# An antibody Fv against a Bacillota DUF4911 protein

The target is a DUF4911 domain-containing protein from a Bacillota bacterium, and the sequence used may be just one domain of it.

Target sequence: MSKDSNKTLYRGEAEILLSVEMSYVAPLKAFLEAEEGLFFMRVNETDKHVRLLIPREEETRARRFLRDLQKIIPFKIVSVNKSIPLN

The site spans a helix and a neighbouring strand, along with the loop that joins them. It mixes hydrophobic side chains with several arginines and lysines. The binder is an antibody Fv.

Starting design: VH: EVQLLESGGGLVQPGGSLRLSCAASGFSLDWFDMAWVRQAPGKGLEWVSRISDLDNTTHYADSVKGRFTISRDNSKNTLYLQMNSLRAEDTAVYYCAGVQWIPDFSSGGKPSLYLNHWGQGTLVTVSS VL: DIQMTQSPSSLSASVGDRVTITCRASQSISSALAWYQQKPGKAPKLLIYKASTLDTGVPSRFSGSGSGTEFSLTISGLQPDDFATYYCQQAYSTPGTFGQGTKVEIK

The predicted pose of the binder on its target:
């Protein structure tokens, strides 16, 4: 699979990969965008993945938000990759 | 790719102790509920323990409660099962599993917990 | 604890056959039912979750149905690769109890 959407995971970031059915992408996007500046997101239309970038310091908040959102929108958290923390 | 690799199994006498490890690669295990499931030789699968990703709340089967402790070390991306006061009936292959949290609207939105990643297992034999 | 009764305990079938394995819960579990496949000497593999949803990469010859207390796994067009033991599991409450398994032999 091509991984051209984020060539470099910068220090202090985490990348969260979500899997979601296309019918739920729009409502998922709407909820994520409403959470002021927490998620930087990209949707891969060909493989039904939503890729989120978050600051490492917001990890706990992001995790809790996503778990709460999973209760109302059926998506999976596929993977989480973390860079090293900022000093 | 997600990989789970158990270790620490072996032969132990009744009343003894053993610590199992499960090293994770390809994902950060602190983001997921994690579980131990065991299978006695020639028998079916039995749920043993689970640790929650958000608050580290632990859950145990009644057969192991008070004797087994599930824990994890996020700096090593590793899950553990400390087994004390071992008995012959604890003889089994022990599997580490990643838990997928899936909401189910037909149950009022209550999340359901499915075991979507499994390690290869490690054998524990409790024999005198 | 929620008891899961699985049947049959074993079956033999020919390549190309349609086979059905059933699983009954002692109380309603809504649709919180998983099916796992286990080949000899290997770890179990998730096939179906939420009673009828195929996990990624699972062949379409596998299908699941049911809700409440009665569930089934159907393999349409049995292949040699489907020789395995199949387990259902209720994912509704802790402890997540498993059925006793069904051994499928290809003959």
């Amino acid at each position: 699979m091509s991984k051209d959407s984020n060539k470099t995971l910068y220090r202090g970031e985490a990348e969260i990969l979500l899997s979601v059915e296309m019918s739920y992408v729009a409502p998922l996007k709407a909820f994520l965008e409403a959470e002021e500046g927490l998620f930087f997101m990209r949707v891969n239309e060909t493989d039904k993945h939503v890729r989120l970038l978050i600051p490492r310091e917001e990890e706990t908040r992001a995790r809790r938000f996503l778990r709460d959102l999973q209760k109302i929108i059926p998506f999976k958290i596929v993977s989480v990759n973390k860079s090293i923390p900022l000093n | 790719e997600v990989q789970l690799l158990e270790s620490g199994g072996g032969l132990v006498q009744p009343g003894g102790s053993l610590r199992l490890s499960c090293a994770a690669s390809g994902f950060s295990l602190d983001w997921f509920d994690m579980a131990w499931v065991r299978q006695a030789p020639g028998k079916g699968l039995e749920w043993v323990s689970r640790i929650s990703d958000l608050d580290n709340t632990t859950h145990y089967a009644d057969s192991v409660k008070g004797r087994f402790t599930i824990s994890r070390d996020n700096s090593k991306n590793t899950l553990y099962l400390q087994m004390n006061s071992l008995r012959a009936e604890d003889t089994a292959v022990y599997y580490c599993a990643g838990v997928q949290w899936i909401p189910d609207f037909s149950s009022g939105g209550k999340p359901s917990l499915y075991l979507n990643h499994w390690g290869q297992g490690t054998l524990v034999t409790v024999s005198s | 604890d929620i008891q899961m009764t699985q049947s049959p305990s074993s079956l033999s079938a020919s390549v190309g056959d349609r086979v059905t394995i059933t699983c009954r819960a002692s109380q309603s579990i809504s649709s919180a039912l998983a099916w796992y496949q286990q080949k000899p000497g290997k770890a179990p593999k998730l096939l179906i979750y939420k009673a009828s949803t195929l996990d990624t990469g699972v062949p379409s010859r596998f299908s699941g149905s049911g809700s409440g207390t009665e569930f089934s796994l159907t393999i349409s067009g049995l292949q040699p690769d489907d020789f395995a033991t199949y387990y259902c599991q209720q994912a509704y409450s802790t402890p997540g109890t498993f059925g006793q398994g069904t051994k499928v032999e290809i003959k």

All structures and outcomes here are computed predictions, with no measurement behind them. Numbering is sequential along each chain and follows no antibody scheme. Binder residues are marked heavy or light, and unmarked residues belong to the target. Each candidate is built on, and compared with, the working design, meaning the best one so far.

## The strand and Lys76

The first candidate is heavy p.Ser28Ala + heavy p.Leu54Glu, and computed binding goes up. In CDR-H1, heavy Ala28 packs against Val80 and Lys82 as serine does, and hydrogen-bonds to Val80 backbone to backbone, which needs no hydroxyl. In CDR-H2, heavy Glu54 only grazes Arg63, giving up leucine's packing on Arg63, Arg64 and Arg67. Heavy Phe32 gains Ser79 and Val80, suggesting a closer fit along the strand. Both substitutions are kept.

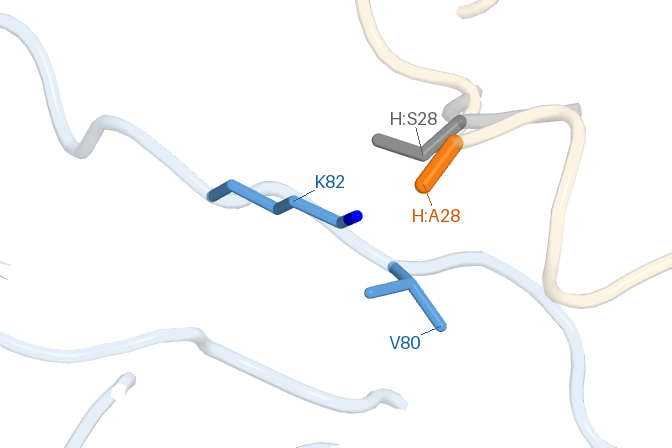
Heavy p.Ser28Ala beside Val80 and Lys82, with the old side chain in gray, the new one in orange and target residues in blue. Only one of the repeated predictions is pictured each time, with dashes for its possible hydrogen bonds; the text follows the consensus of the predictions, so the two can differ.

With heavy p.Gln100Ile + light p.Asp55Glu, the predicted effect is positive. Heavy Ile100, in CDR-H3, lies against Lys76 as glutamine does, and its hydrocarbon may better suit the lysine's aliphatic stem. In CDR-L2, light Asp55 hardly reaches Lys76, whereas glutamate, one carbon longer, forms a salt bridge. The pair joins the working design.

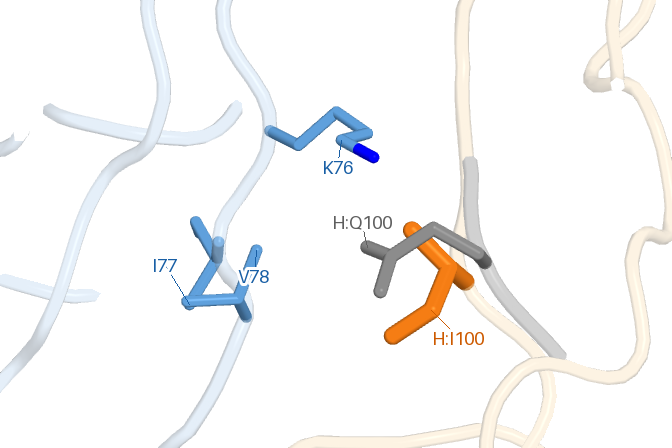
Heavy p.Gln100Ile with Lys76, Ile77 and Val78.

## CDR-H1 along the strand

Heavy p.Ala28His + heavy p.Phe32Leu is far less likely to bind, by the model. In the working design, heavy Ala28 sits against Val80 and Lys82, and heavy Phe32 covers Ile77 through Val80. The candidate cannot be placed reliably, so crowding by histidine and loss of the broad aromatic ring are only possible explanations. Neither substitution is kept.

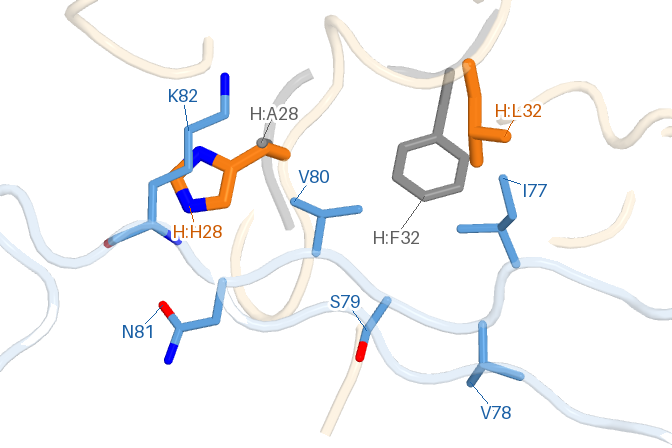
Heavy p.Ala28His + heavy p.Phe32Leu with the target stretch from Ile77 to Lys82.

For heavy p.Phe27Lys + heavy p.Ala28Asp, computed binding goes down sharply. Heavy Lys27 packs on Ser79, where phenylalanine only brushes Val78 and Val80. Heavy Asp28 retains alanine's contacts and adds a salt bridge to Lys82, but heavy His117 loses its hydrogen bond to the Val78 backbone. The new charges may disturb how the loops sit on the strand, and the pair is dropped.

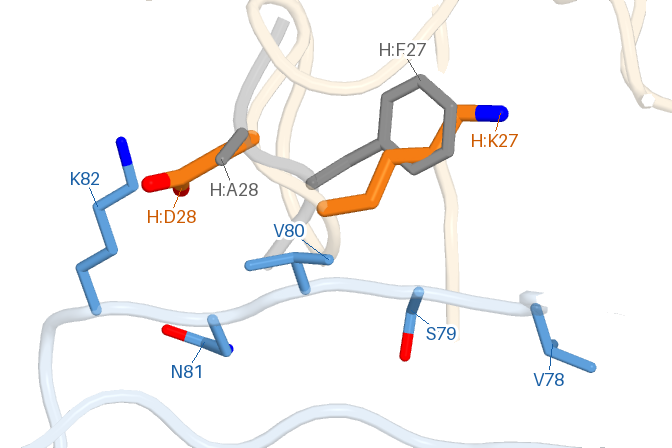
Heavy p.Phe27Lys + heavy p.Ala28Asp with the target stretch from Val78 to Lys82.

## The helix face and the Lys76 side

The candidate heavy p.Trp31Tyr + light p.Tyr49Glu is predicted to bind more weakly. Heavy Trp31, in CDR-H1, spans helix and strand, packing on Ile16, Glu59, Arg63, Leu66, Ile77 and Val80. Tyrosine preserves the hydrogen bond to Glu59 and touches Lys82, but loses Ile16, Leu66, Ile77 and a backbone hydrogen bond to Arg67. In the framework, light Glu49 replaces tyrosine's hydrogen bond and packing on Lys76 with a salt bridge. The lost hydrophobic packing is the likelier cost, and the working design stands.

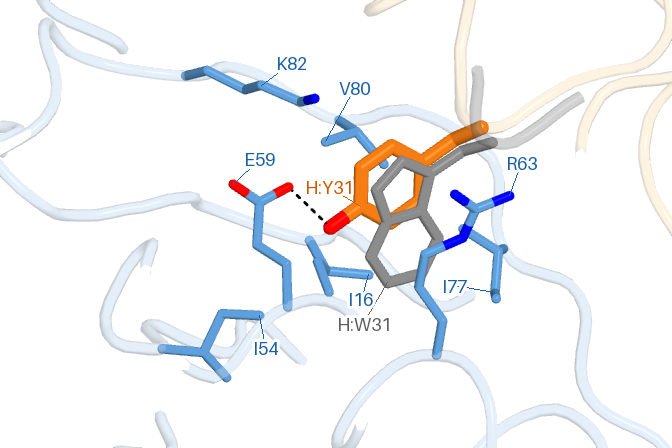
Heavy p.Trp31Tyr among Ile16, Glu59, Arg63, Ile77 and Val80.

Heavy p.Asp53Glu + heavy p.Asn116Leu is more likely to bind, by the model. In CDR-H2, heavy Glu53 gives up aspartate's salt bridge to Arg67 and only skims Arg63 and Arg67. Heavy Leu116, in CDR-H3, grazes Val78, where asparagine has no stable contact, and heavy Phe105 picks up Gln70. These modest changes do not clearly explain the gain. Both substitutions are carried forward.

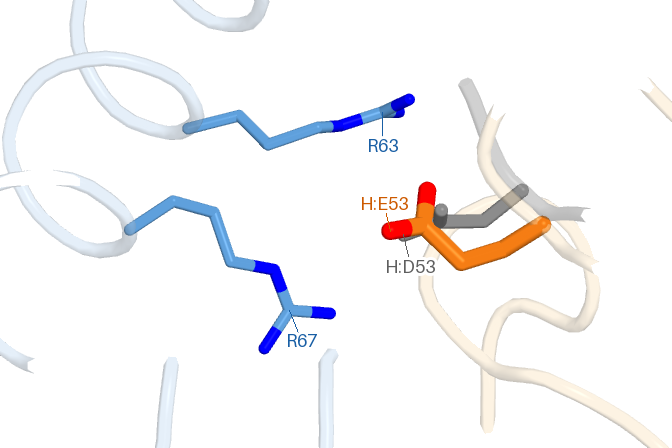
Heavy p.Asp53Glu near Arg63 and Arg67.

The predicted effect of heavy p.Ile100Leu + light p.Glu55Ala is strongly negative. Heavy Leu100 still packs on Lys76, but light Ala55 has neither the charge nor the reach to maintain the salt bridge there. Heavy Phe105 also leaves Gln70. The missing bridge is the most plausible cause, though leucine's different branching may contribute. The candidate is set aside.

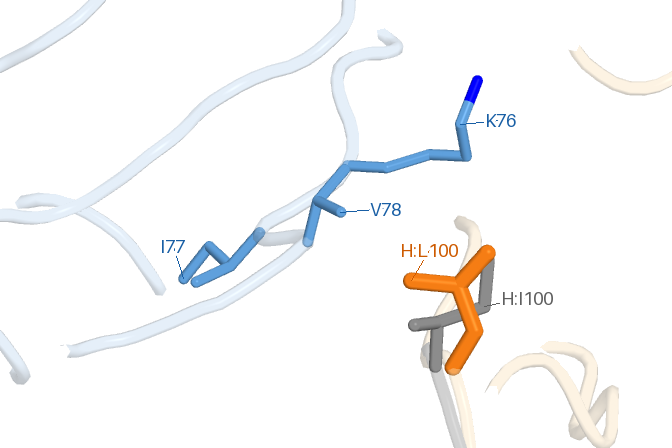
Heavy p.Ile100Leu with Lys76, Ile77 and Val78.

With heavy p.Trp101Asp + light p.Tyr49Glu, the Fv is predicted to bind more tightly. In CDR-H3, heavy Trp101 rests on Arg67, while aspartate makes only glancing contact with Gln70 and Lys76. Light Glu49 again trades tyrosine's contacts for a salt bridge, giving Lys76 a second acidic partner. Heavy Pro103 gains Pro74, and both it and heavy Phe105 leave Gln70. This becomes the working design, which supports blaming heavy Tyr31 for the earlier loss.

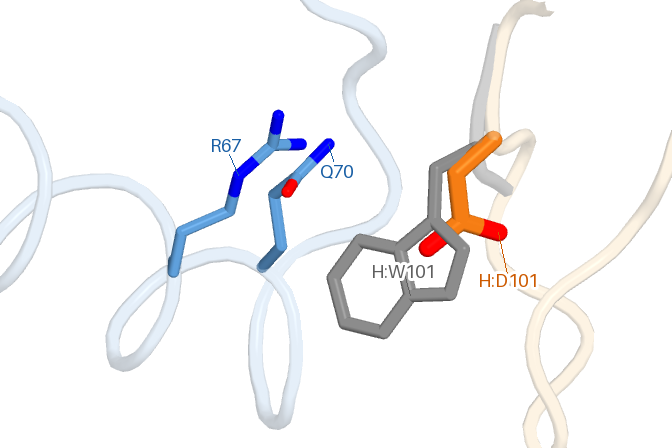
Heavy p.Trp101Asp near Arg67 and Gln70.

Computed binding goes down with light p.Glu49Tyr + light p.Thr94Asn. Restoring light Tyr49 turns the Lys76 salt bridge back into a hydrogen bond. Light position 94, in CDR-L3, has no lasting target contact with either side chain, so the result probably reflects the lysine's preference for a charged partner. Neither change is adopted.

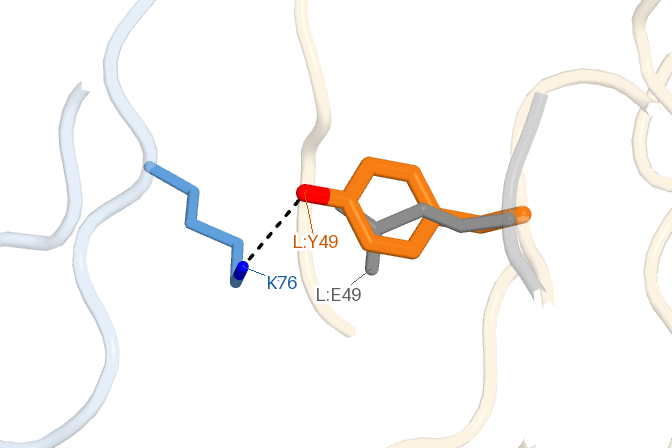
Light p.Glu49Tyr beside Lys76.

## CDR-H1 between helix and strand

Heavy p.Asp30Gln + heavy p.Phe32Met is predicted to bind much more weakly. Heavy Asp30, although close to the like-charged Glu59, forms salt bridges with Arg63 and Lys82, which neutral glutamine cannot do. Flexible methionine replaces the heavy Phe32 ring lying along the strand. With no dependable pose for the candidate, either loss could be responsible, and both original residues stay.

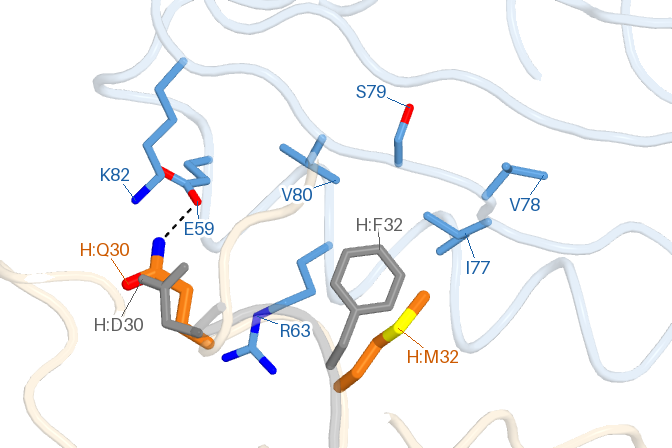
Heavy p.Asp30Gln + heavy p.Phe32Met with Glu59, Arg63, Ile77 through Val80, and Lys82.

For heavy p.Trp31Thr + heavy p.His117Asn, the predicted effect is large and negative. Threonine is probably too small to span helix and strand as heavy Trp31 does. The other substitution removes the CDR-H3 histidine that hydrogen-bonds to the Val78 backbone. The model finds no convincing arrangement, leaving the new contacts unknown, and the pair is discarded.

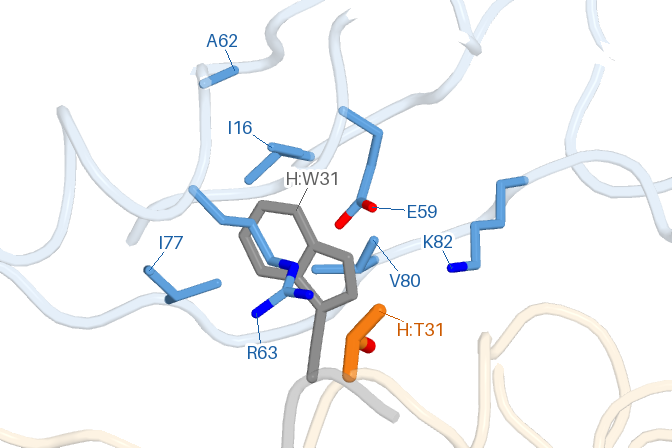
Heavy p.Trp31Thr among Ile16, Glu59, Ala62, Arg63, Ile77 and Val80.

With heavy p.Trp31Gln + light p.Glu55Tyr, computed binding goes down steeply. Glutamine offers hydrogen bonding but little of tryptophan's hydrophobic surface, and light Tyr55 lacks the charge that pairs with Lys76. Two parts of the interface change at once and the pose is uncertain, so their shares cannot be separated. The working design is unchanged.

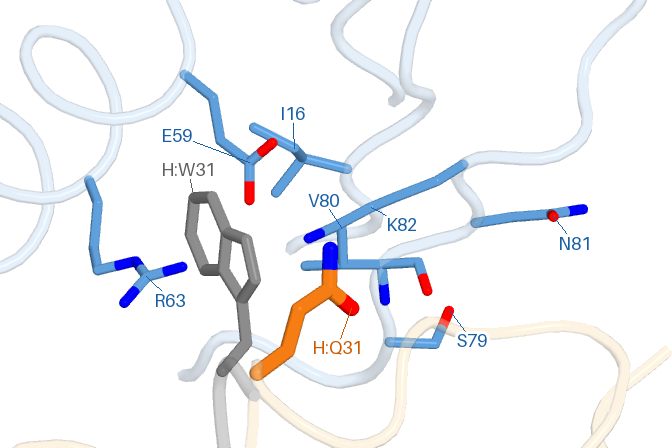
Heavy p.Trp31Gln, with the variant laid onto the earlier design's pose, near Ile16, Glu59, Arg63 and Val80.

## The strand and the connecting loop

Heavy p.Ala28Ile + heavy p.His117Tyr is less likely to bind, by the model. Both positions keep their hydrogen bonds to the strand backbone, but heavy Ile28 packs on Asn81 in place of Lys82. Heavy Trp31 gains Ala62, while heavy Phe27 loses Ser79 and heavy Asp30 loses its Lys82 salt bridge. The bulkier isoleucine may be shifting CDR-H1. Neither substitution is retained.

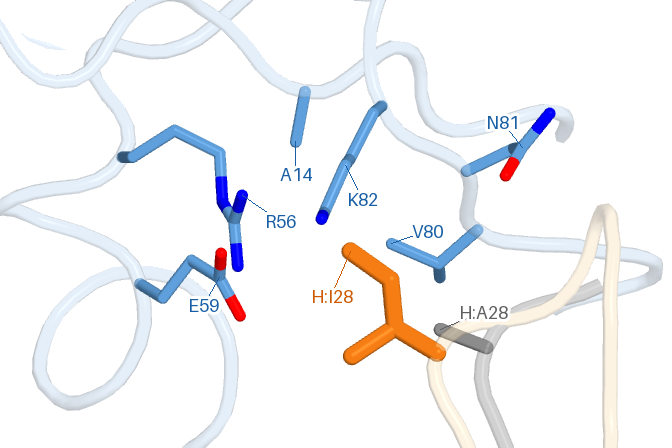
Heavy p.Ala28Ile near Val80, Asn81 and Lys82.

The predicted effect of heavy p.Ala28Gly + heavy p.Phe105Leu is negative. Heavy Gly28 keeps the backbone bond to Val80 but, lacking a methyl group, no longer packs on Val80 or Lys82. In CDR-H3, heavy Phe105 covers Lys71 through Pro74, whereas leucine reaches only Pro74. Both changes strip away packing, so both may contribute, and the candidate is dropped.

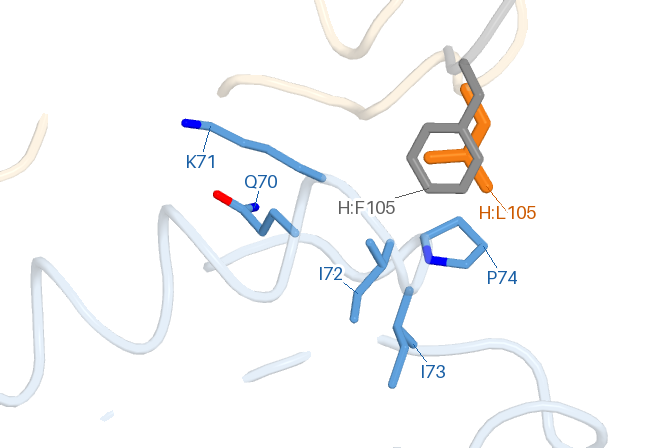
Heavy p.Phe105Leu with the target stretch from Gln70 to Pro74.

## Around the arginines and Lys76

Heavy p.Asp101Leu + light p.Thr53Ser leaves computed binding about level. Heavy Leu101 brushes Gln70 and Lys76 just as aspartate does, and light position 53, in CDR-L2, makes no steady contact either way. Heavy position 101 therefore seems not to need a negative charge. The working design stays as it is.

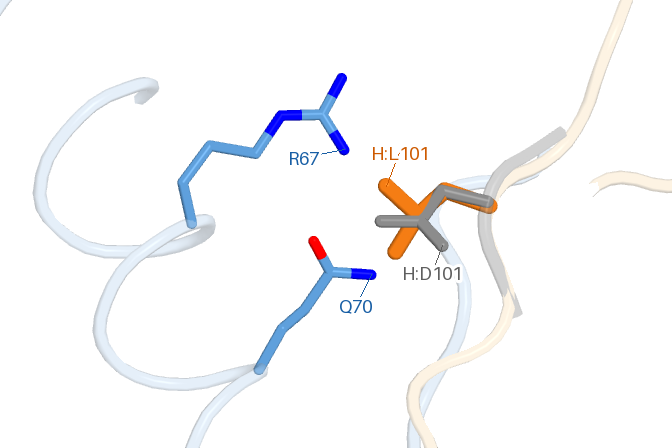
Heavy p.Asp101Leu near Arg67 and Gln70.

With heavy p.Glu53Asp + light p.Glu49Phe, the Fv is predicted to bind more weakly. In the current working design, heavy Glu53 forms a salt bridge with Arg63, and aspartate pairs with Arg67 instead. Light Phe49 loses the Lys76 bridge and scarcely meets the lysine. Heavy Pro103 gains Gln70, and heavy Phe105 loses Ile73. Since one bridge moves and the other vanishes, the light substitution is the likelier cause. Both glutamates stay.

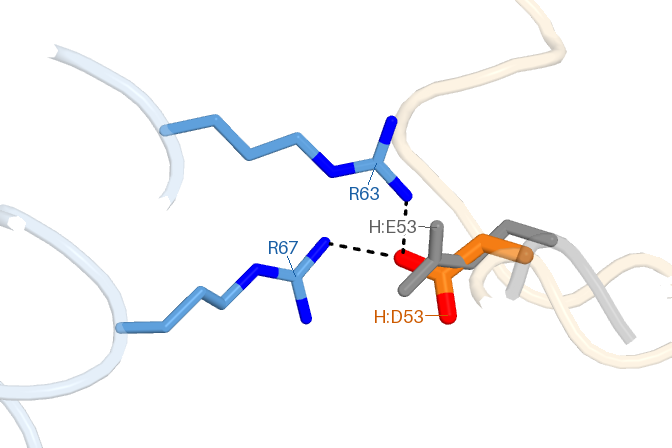
Heavy p.Glu53Asp with Arg63 and Arg67.

## The helix–strand junction and the loop

The candidate heavy p.Asp30Ser + heavy p.Trp31Tyr is much less likely to bind, by the model. Serine removes the charge linking Arg63 and Lys82, and tyrosine offers a smaller ring to the hydrophobic patch. No trustworthy pose emerges. The fall exceeds that of the earlier heavy Tyr31 candidate, hinting that heavy Asp30 matters too, although the backgrounds differ. The pair is not kept.

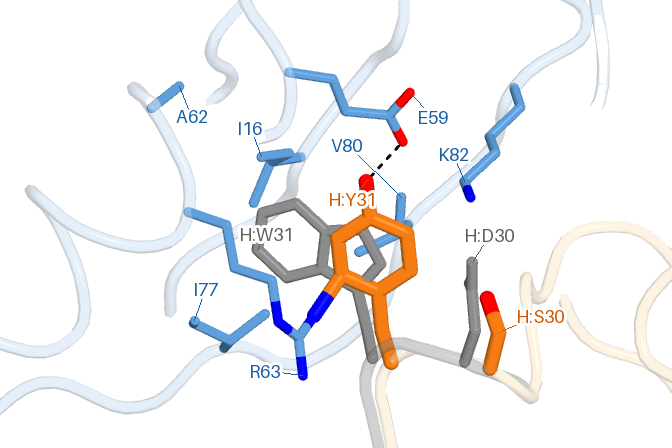
Heavy p.Asp30Ser + heavy p.Trp31Tyr among Ile16, Glu59, Arg63, Ile77, Val80 and Lys82.

For heavy p.Trp31Met + heavy p.Phe105Ile, computed binding goes down a long way. Heavy Met31 retains only Arg63 and Val80 of tryptophan's partners, and heavy Ile105 only Ile72 and Pro74 of phenylalanine's. Heavy Asp30 loses its salt bridge and backbone hydrogen bond to Arg63, while heavy Pro103 exchanges Pro74 for Gln70. Hydrophobicity without the aromatic shapes appears insufficient, and the candidate is set aside.

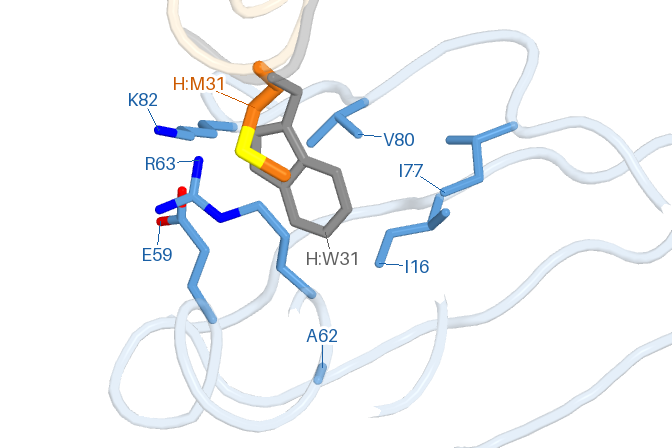
Heavy p.Trp31Met among Ile16, Glu59, Ala62, Arg63, Ile77 and Val80.

## The overall design

The best design is the one reached with heavy p.Trp101Asp + light p.Tyr49Glu. It also carries heavy Ala28, Glu53, Glu54, Ile100 and Leu116, plus light Glu55. It is predicted to bind far more tightly than the starting design, with a confidently modelled interface.

Final design: VH: EVQLLESGGGLVQPGGSLRLSCAASGFALDWFDMAWVRQAPGKGLEWVSRISEEDNTTHYADSVKGRFTISRDNSKNTLYLQMNSLRAEDTAVYYCAGVIDIPDFSSGGKPSLYLLHWGQGTLVTVSS VL: DIQMTQSPSSLSASVGDRVTITCRASQSISSALAWYQQKPGKAPKLLIEKASTLETGVPSRFSGSGSGTEFSLTISGLQPDDFATYYCQQAYSTPGTFGQGTKVEIK

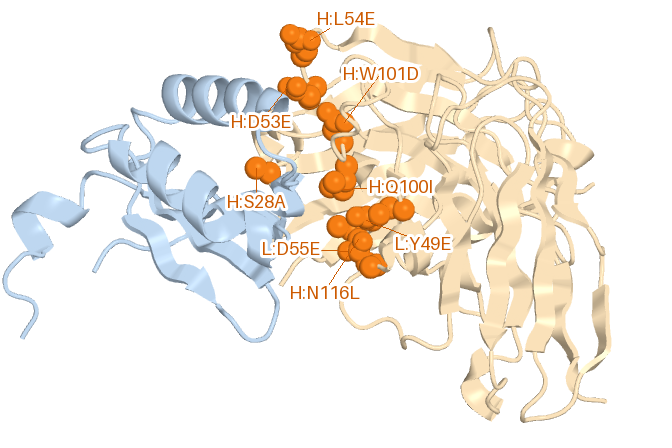
The whole final complex, with the target in pale blue, the binder in pale orange and side chains that differ from the start as orange spheres.

## What the target wants from a binder

Because substitutions come in pairs, single-position preferences are inferences. The predictions favor three aromatic anchors: heavy Trp31 between helix and strand, heavy Phe32 along Ile77 to Val80, and heavy Phe105 over Lys71 to Pro74. Alanine suits heavy position 28, offering a little packing beside the backbone bond to Val80, and heavy His117 holds the Val78 backbone.

They also favor acids that reach the target's basic residues. Heavy Asp30 pairs with Arg63 and Lys82, and heavy Glu53 with Arg63. Light Glu49 and Glu55 both bridge to Lys76, while heavy Ile100 and Ile102 pack against it. Heavy position 101 appears to accept either aspartate or leucine.

The changes to avoid, by the model, are replacing the aromatic anchors with smaller side chains, neutralizing heavy Asp30 or either light glutamate, and putting bulk or glycine at heavy position 28. An extra salt bridge is no guarantee of predicted gain, as the candidate with heavy Lys27 and Asp28 shows.